Target, the toxin HicA from Candidatus Roizmanbacteria: MLKLPILTSRQVVKILKKKGFEPVRQTGSHLTFNNRLTRKITVVPIHSDDIAKGKMKSIIKQAGLSIGDFIK

Starting design, an 89-residue minibinder: SREEDYRKMKRIFEEIKRKYNAGEFEDPDDAFASFVNAVRDKLDVDLEELVSLFTKLVEEEGGEGNELLAEIRKHLRDFAAALKKKRRQ

Predicted complex (target, then binder):
């Protein structure tokens, strides 16, 4: 069974960029990413070192990605 | 048509609102992303047109929004403005 590791905001941003997401705008402490090819968006908290697993699952789902994309 | 797009967008928003009130989203950002992703999946509208349609929805609701309506309007306007600025000036 694949388990989602605990990731920092910086690590999540790096993976999103590799998958074609670009940062668009910071609203408060949150950064919205857009993928022009897939037309998906997702929102990442940027003031936290570690992102809670519930929030990570939300980020992944909205980005149209899989847990496997975030496992090293 | 714009009228058809509006009806579809409104239907999507009502489903998001139902899920939000039922606690199905992690936070308002999650609801916002879900709304935008659903609209982009089902309608062929750009972000500026989505802002226009959502503004009409806010006006139809009497300008009095529930919490989610206000949050999505704020996030959507910020997102659209950022994309316009990024295209240059």
């Amino acid at each position: 069974m694949l388990k989602l590791p605990i990731l920092t905001s910086r690590q999540v941003v790096k993976i999103l960029k590799k998958k074609g997401f670009e940062p668009v705008r910071q609203t408060g402490s949150h950064l919205t990413f857009n993928n022009r090819l897939t037309r998906k968006i997702t929102v990442v908290p940027i003031h936290s070192d570690d992102i809670a697993k519930g929030k990570m699952k939300s980020i992944i789902k909205q980005a149209g990605l899989s847990i496997g994309d975030f496992i090293k | 048509s714009r009228e058809e797009d509006y009806r579809k967008m409104k239907r999507i928003f009502e489903e998001i609102k139902r899920k939000y009130n039922a606690g199905e989203f992690e936070d308002p950002d999650d609801a916002f992303a879900s709304f935008v992703n659903a609209v982009r999946d089902k309608l062929d509208v750009d972000l500026e047109e989505l802002v226009s349609l959502f503004t009409k929805l806010v006006e139809e609701e009497g300008g009095e929004g529930n919490e989610l309506l206000a949050e999505i309007r704020k996030h959507l306007r910020d997102f659209a403005a950022a994309l316009k600025k990024k295209r240059r000036q």

The site spanned the target's strands, including Val24, Thr32, Ile41 and Val43, and a helix bearing Lys55, Ser58 and Gln62. The binder met it with helix 2, helix 4 and nearby loops. All structures and binding outcomes here were computed, and none was measured. Each trial started from the baseline, the best design so far, and its changes were kept only if predicted affinity increased.

## Trial 1: S34T/A82G/K86L

Binder Ser34 had a backbone hydrogen bond to target Gln62. On helix 4, Ala82 lay against target Val24 and Arg25, and Lys86 hydrogen-bonded to the target's Pro23 backbone. Predicted affinity increased, making this the baseline.

Thr34 still bonded to Gln62, Gly82 only grazed the target, and Leu86 rested on Val24. Binder Lys74 and Asp78 reached target Thr27, and binder Phe32 reached target Val43. Helix 4 may have seated better, though no single change could be credited.

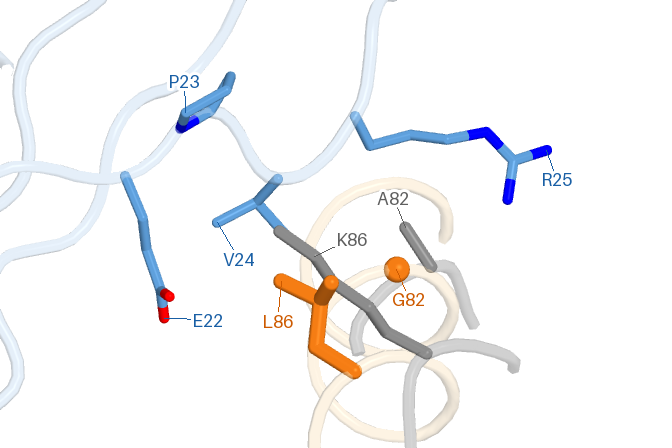
K86L and A82G near target Pro23, Val24 and Arg25, with old side chains gray, new ones orange and target residues blue. Each close-up shows one of several predicted models, with close polar atoms joined by dashes; a bond that most other predictions lack is treated as absent in the text.

## Trial 2: F32L/N37T

On helix 2, Phe32 covered target Ile41 and Val43. Asn37 touched target Lys40 and hydrogen-bonded to Gln62 and the backbones of Ile41 and Gln62. Predicted affinity decreased sharply.

Leu32 made no lasting contact, and Thr37 lost the hydrogen bonds. Both side chains may have been too short.

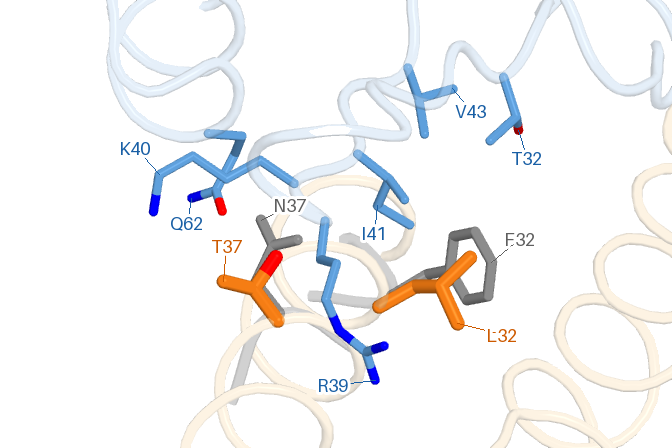
N37T and F32L beside target Lys40, Ile41, Val43 and Gln62.

## Trial 3: E26K/D27A

In the loop before helix 2, Glu26 touched target Gly54, and Asp27 formed a salt bridge with target Lys55. Predicted affinity held about steady.

Both new residues disengaged, but binder Asp29 and Asp30 paired with Lys55, perhaps compensating.

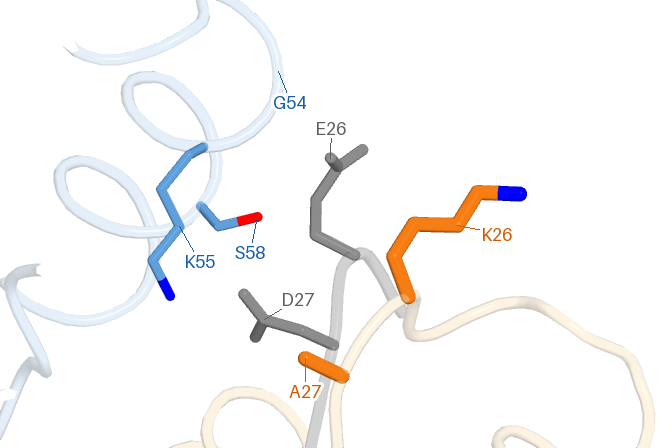
E26K and D27A near target Gly54, Lys55 and Ser58.

## Trial 4: E26Y/L83M

Binder Glu26 touched target Gly54, while Leu83 on helix 4 met target Val24 and Asn34. The pair increased predicted affinity and entered the baseline.

Tyr26 covered target Gly54 and Lys55, Met83 kept leucine's partners, and binder Asp29 gained a salt bridge to Lys55. Either the broad ring or methionine's flexibility could have improved the fit.

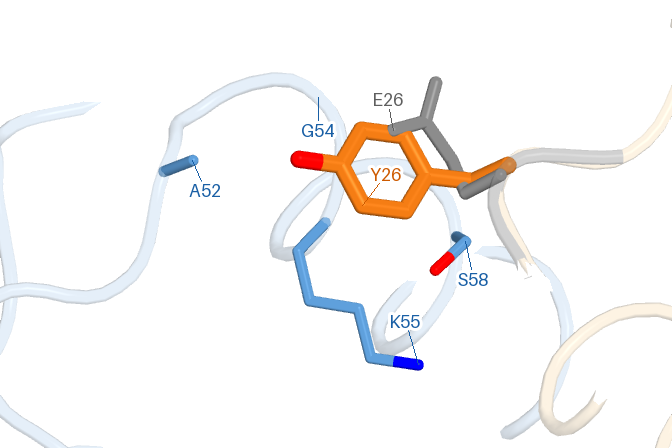
E26Y beside target Ala52, Gly54 and Lys55.

## Trial 5: E71S/R87E

On helix 4, Glu71 had no persistent partner, and Arg87 only brushed target Arg36. Predicted affinity was essentially unchanged.

Neither replacement engaged the target, suggesting that both positions lay outside the working interface.

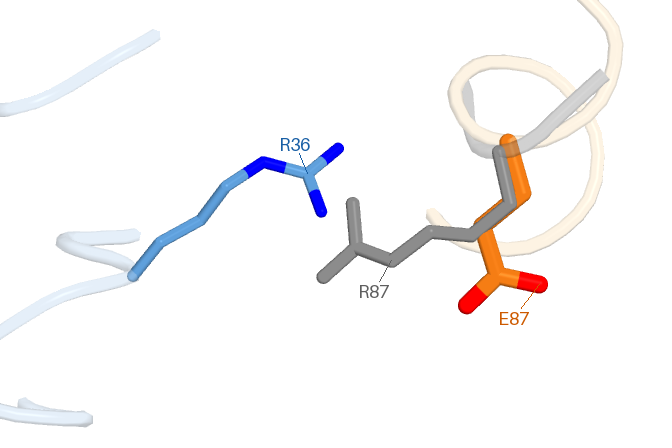
R87E near target Arg36.

## Trial 6: Y26H/L86F

Binder Tyr26 lay over target Gly54 and Lys55, and Leu86 over target Val24. Predicted affinity decreased.

His26 and Phe86 kept the same partners, so the contacts did not explain the loss.

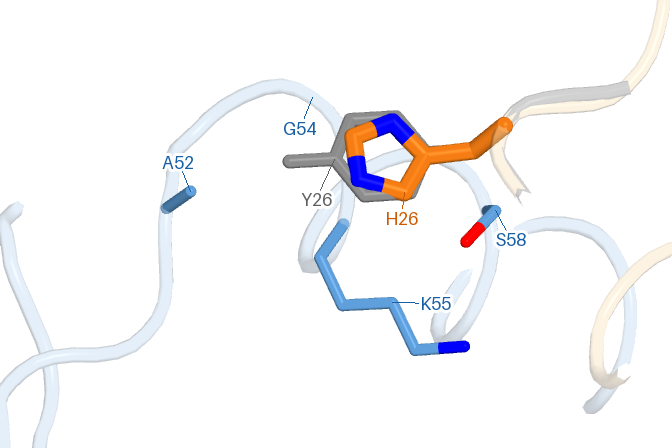
Y26H beside target Gly54 and Lys55.

## Trial 7: V36A/F79I/G82S

Val36 on helix 2 touched target Ile41. On helix 4, Phe79 spanned target Val24, Thr32, Asn34 and Ile41, while Gly82 skimmed Val24 and Arg25. Together the changes decreased predicted affinity.

Ser82 made fuller contact, but Ala36 and Ile79 hardly reached the target, and binder Phe32 lost Ile41. Thinner hydrophobic cover over the strands was the likely cost.

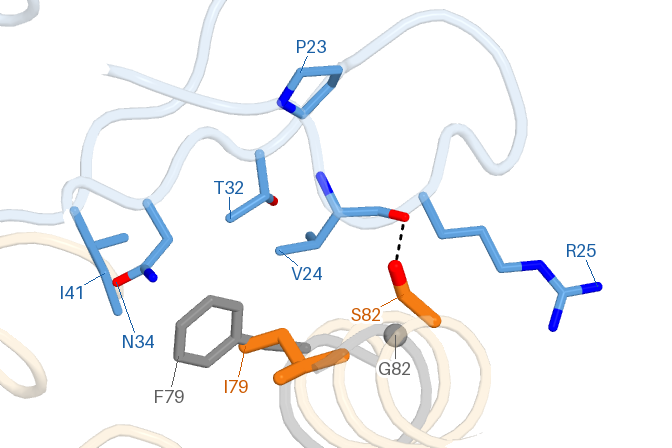
F79I and G82S near target Val24, Arg25, Thr32, Asn34 and Ile41.

## Trial 8: Y26Q/F32N/N37W

Binder Tyr26 met target Gly54 and Lys55, Phe32 met target Ile41 and Val43, and Asn37 bonded to the target backbone. A large decrease in predicted affinity followed.

The binder could not be placed reliably, leaving its contacts unknown. A polar residue facing a hydrophobic patch and a bulky ring at a hydrogen-bonding site were both plausible causes.

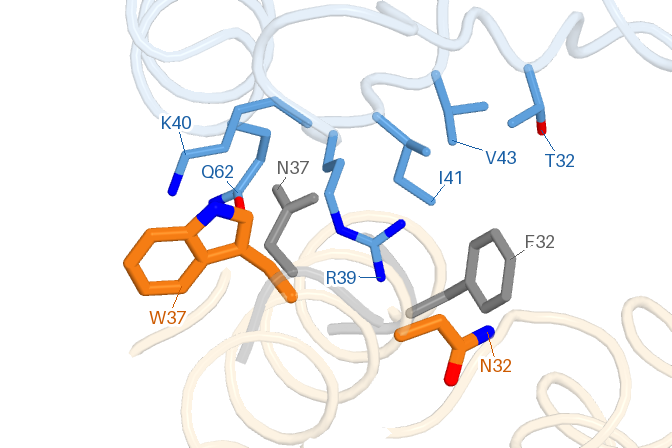
N37W and F32N near target Ile41, Val43 and Gln62, with the variant laid onto the baseline's pose.

## Trial 9: V36L/A81Q

Binder Val36 rested on target Ile41, and Ala81 on helix 4 just reached target Arg25. Predicted affinity stayed about level.

Leu36 kept Ile41, and Gln81 hydrogen-bonded to Arg25. That bond may have gained little over bonding to water.

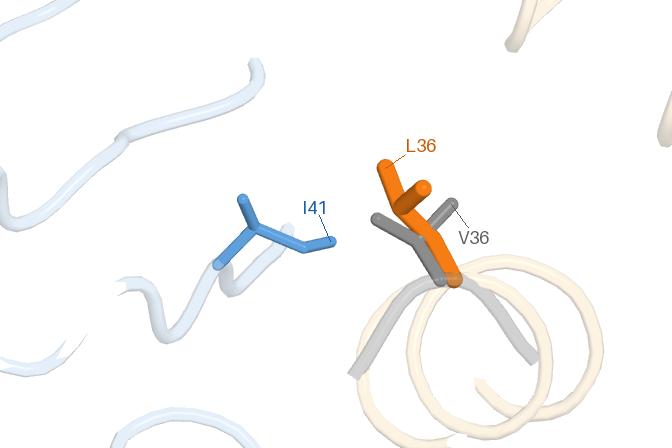
V36L beside target Ile41.

## Trial 10: D27Q/F32H/N37Q

Binder Asp27 paired with target Lys55, Phe32 covered target Ile41 and Val43, and Asn37 linked the target's Ile41 and Gln62 backbones. Predicted affinity decreased steeply.

Gln27 moved to target His30, and His32 disengaged. Gln37 bonded to the backbones of target Arg39 and Ile41, abandoning Gln62. Losing hydrophobic contact and the link between strand and helix probably contributed.

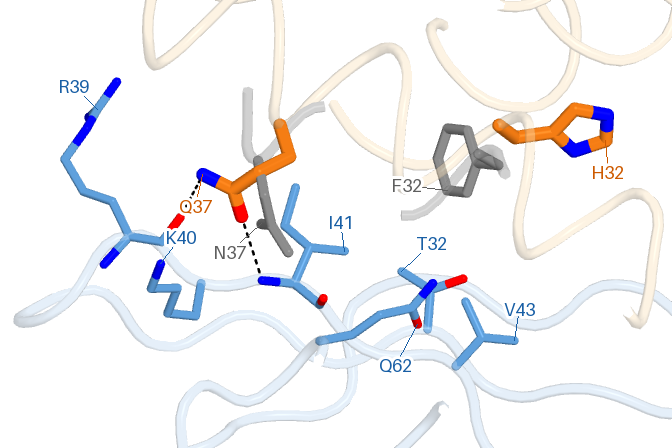
N37Q and F32H near target Arg39, Ile41, Val43 and Gln62.

## Trial 11: F32S/R87L

Binder Phe32 sat on target Ile41 and Val43, while Arg87 grazed target Arg36. The result was a decrease in predicted affinity.

Neither new residue held a contact. Since Arg87 had been replaced without evident cost in trial 5, the missing phenyl ring was the likelier cause.

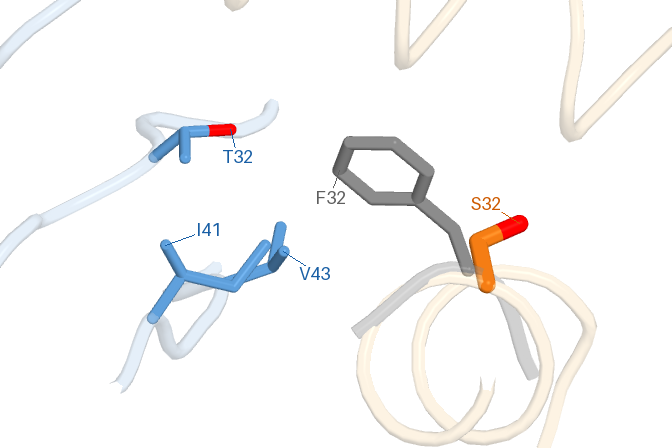
F32S near target Thr32, Ile41 and Val43.

## Trial 12: A33W/G82I

Ala33 on helix 2 lay against target Ile41 and Gln62, and binder Gly82 skimmed target Val24 and Arg25. Predicted affinity decreased greatly.

The binder shifted, with Trp33 on target Ile41 and Val43 and Ile82 on Arg25, and its Asp29 lost target His30. Bulk at one or both positions probably displaced the helices.

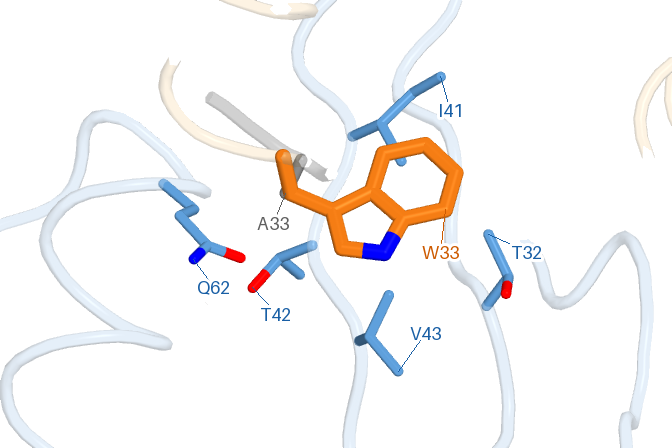
A33W beside target Ile41, Val43 and Gln62.

## Trial 13: H75R/G82A/R87E

On helix 4, His75 touched target Thr27, Gly82 grazed target Val24 and Arg25, and Arg87 brushed target Arg36. There was little change in predicted affinity.

Ala82 settled against Val24 and Arg25, while Arg75 and Glu87 found no stable partner. Small gains and losses may have cancelled.

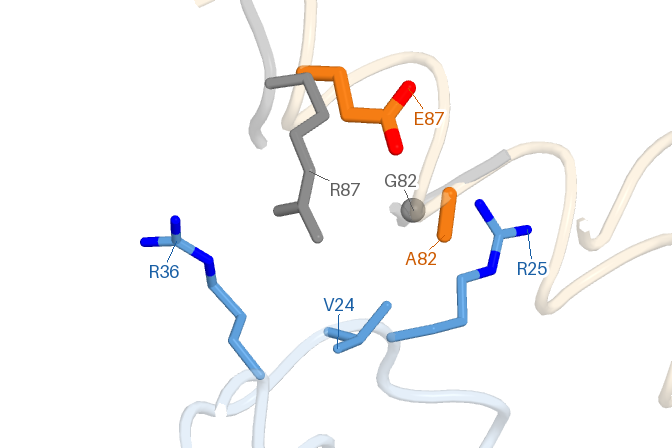
G82A and R87E near target Val24, Arg25 and Arg36.

## Trial 14: D29A/H75F

Asp29 on helix 2 touched target His30 and Val43, with a hydrogen bond to His30 and a salt bridge to Lys55. Binder His75 touched target Thr27. Predicted affinity increased, and this design became the baseline.

Ala29 stayed against His30 and Val43 without the polar bonds, and Phe75 reached both Thr27 and His30. Nonpolar cover around His30 may have outweighed the lost bonds, but neither change was tested alone.

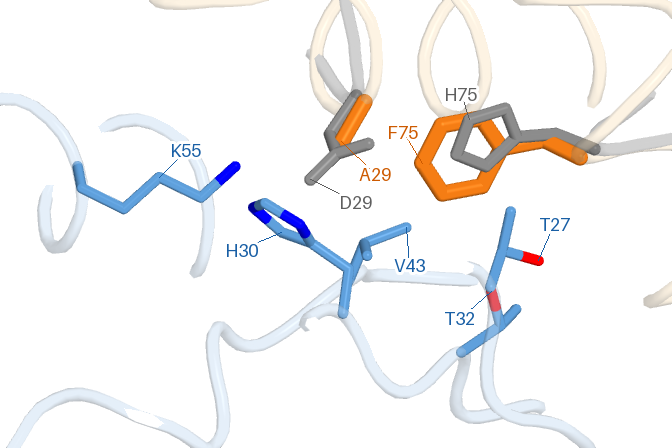
D29A and H75F near target Thr27, His30, Val43 and Lys55.

## Trial 15: D30E/F79D

Asp30 on helix 2 hydrogen-bonded to target Ser58 and Gln62, and binder Phe79 covered target Val24, Thr32, Asn34 and Ile41. This pair decreased predicted affinity.

The pose moved. Glu30 still touched both partners but bonded only to Ser58, Asp79 touched only target Gln26, and binder Phe75 lost its contacts. A charge facing the hydrophobic patch was a likely cause, though the longer Glu30 could have contributed.

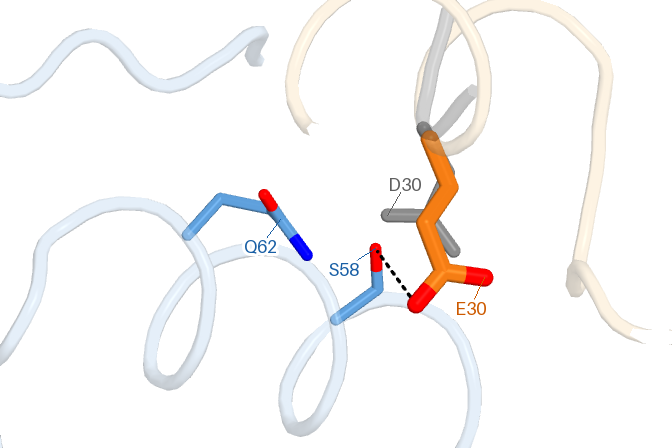
D30E beside target Ser58 and Gln62.

## Trial 16: D30N/N37Q/R40K

These helix 2 residues all made hydrogen bonds: Asp30 to target Ser58 and Gln62, Asn37 to the target's Ile41 and Gln62 backbones, and Arg40 to target Asn34 and the Arg39 backbone. Predicted affinity decreased sharply.

All those bonds vanished. Asn30 and Gln37 made only glancing contact, and binder Lys40 rested on Ile41. The network apparently needed a geometry that similar side chains could not supply together.

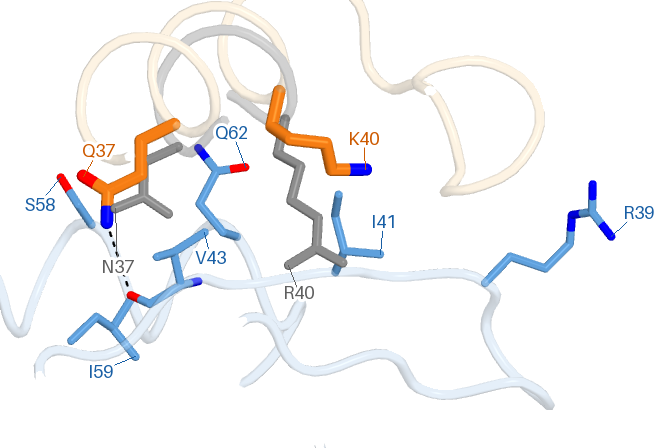
R40K and N37Q near target Arg39, Ile41 and Gln62, with the old binder laid onto the new pose.

## Trial 17: Y26D/F32L/G82A

Binder Tyr26 covered target Gly54 and Lys55, Phe32 covered target Ile41 and Val43, and Gly82 skimmed target Val24 and Arg25. The combination greatly decreased predicted affinity.

Asp26 and Ala82 touched only lightly, Leu32 again disengaged, and binder Asp30 lost target Ser58. F32L, shared with trial 2, was a likely contributor, possibly alongside Y26D.

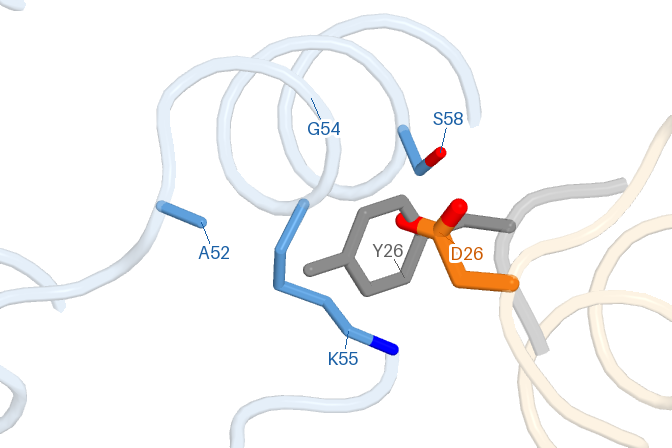
Y26D near target Gly54, Lys55 and Ser58.

## Trial 18: Y26E/V45I

In the binder's loops, Tyr26 lay on target Gly54 and Lys55, and Val45 grazed target Arg39. Predicted affinity remained about the same.

Glu26 kept only Gly54, and Ile45 had no regular partner. Binder Asp30 paired with Lys55, perhaps compensating. Tyrosine thus seemed dispensable, so Met83 may have mattered in trial 4.

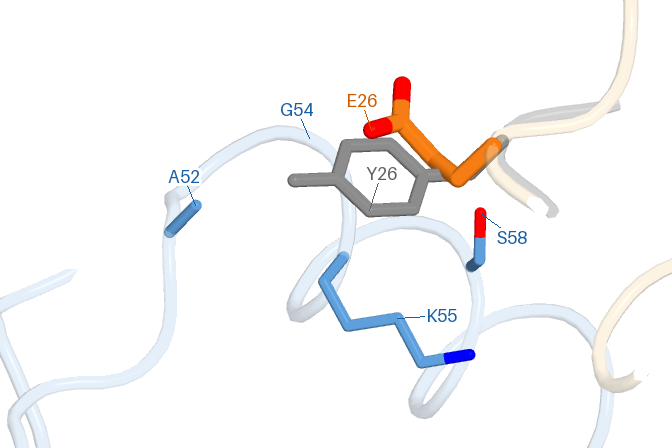
Y26E near target Gly54, Lys55 and Ser58.

## Final design

The best design came from trial 14: SREEDYRKMKRIFEEIKRKYNAGEFYDPADAFATFVNAVRDKLDVDLEELVSLFTKLVEEEGGEGNELLAEIRKFLRDFAAGMKKLRRQ

It carried E26Y/D29A/S34T/H75F/A82G/L83M/K86L, with a confidently modelled interface and predicted affinity far above that of the start.

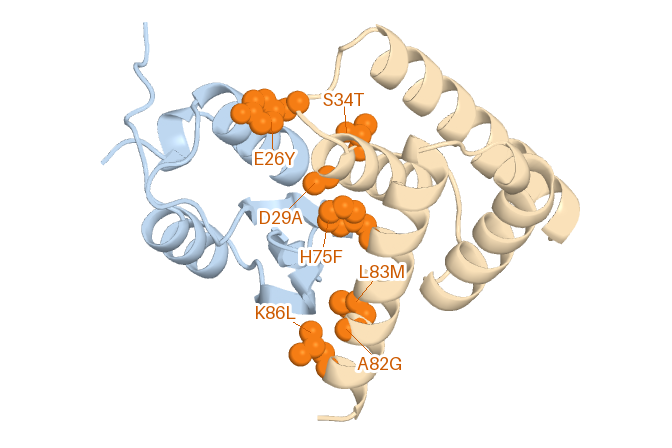
The final complex, with the target pale blue, the binder pale orange and side chains that differ from the start as orange spheres.

## What the predictions favored

The predictions favored hydrophobic cover over the target's strands: binder Phe32 on target Ile41 and Val43, Phe79 across target Val24, Thr32, Asn34 and Ile41, and Met83 and Leu86 on Val24. Binder Ala29 and Phe75 were favored as a pair around target His30. Beside this cover they favored precise hydrogen bonds, from binder Asn37 to the target's Ile41 and Gln62 backbones, Asp30 to target Ser58 and Gln62, and Arg40 to target Asn34 and Arg39.

Small residues suited binder positions 33 and 82, while position 36 accepted valine or leucine. Positions 26 and 27 tolerated some changes when another binder acid met target Lys55, and positions 45, 71, 81 and 87 seemed to matter little.

Because changes came in groups, these assignments remained inferences. The predictions argued against smaller or polar replacements for binder Phe32 and Phe79, against replacing Asn37, and against adding bulk at positions 33 and 82 together.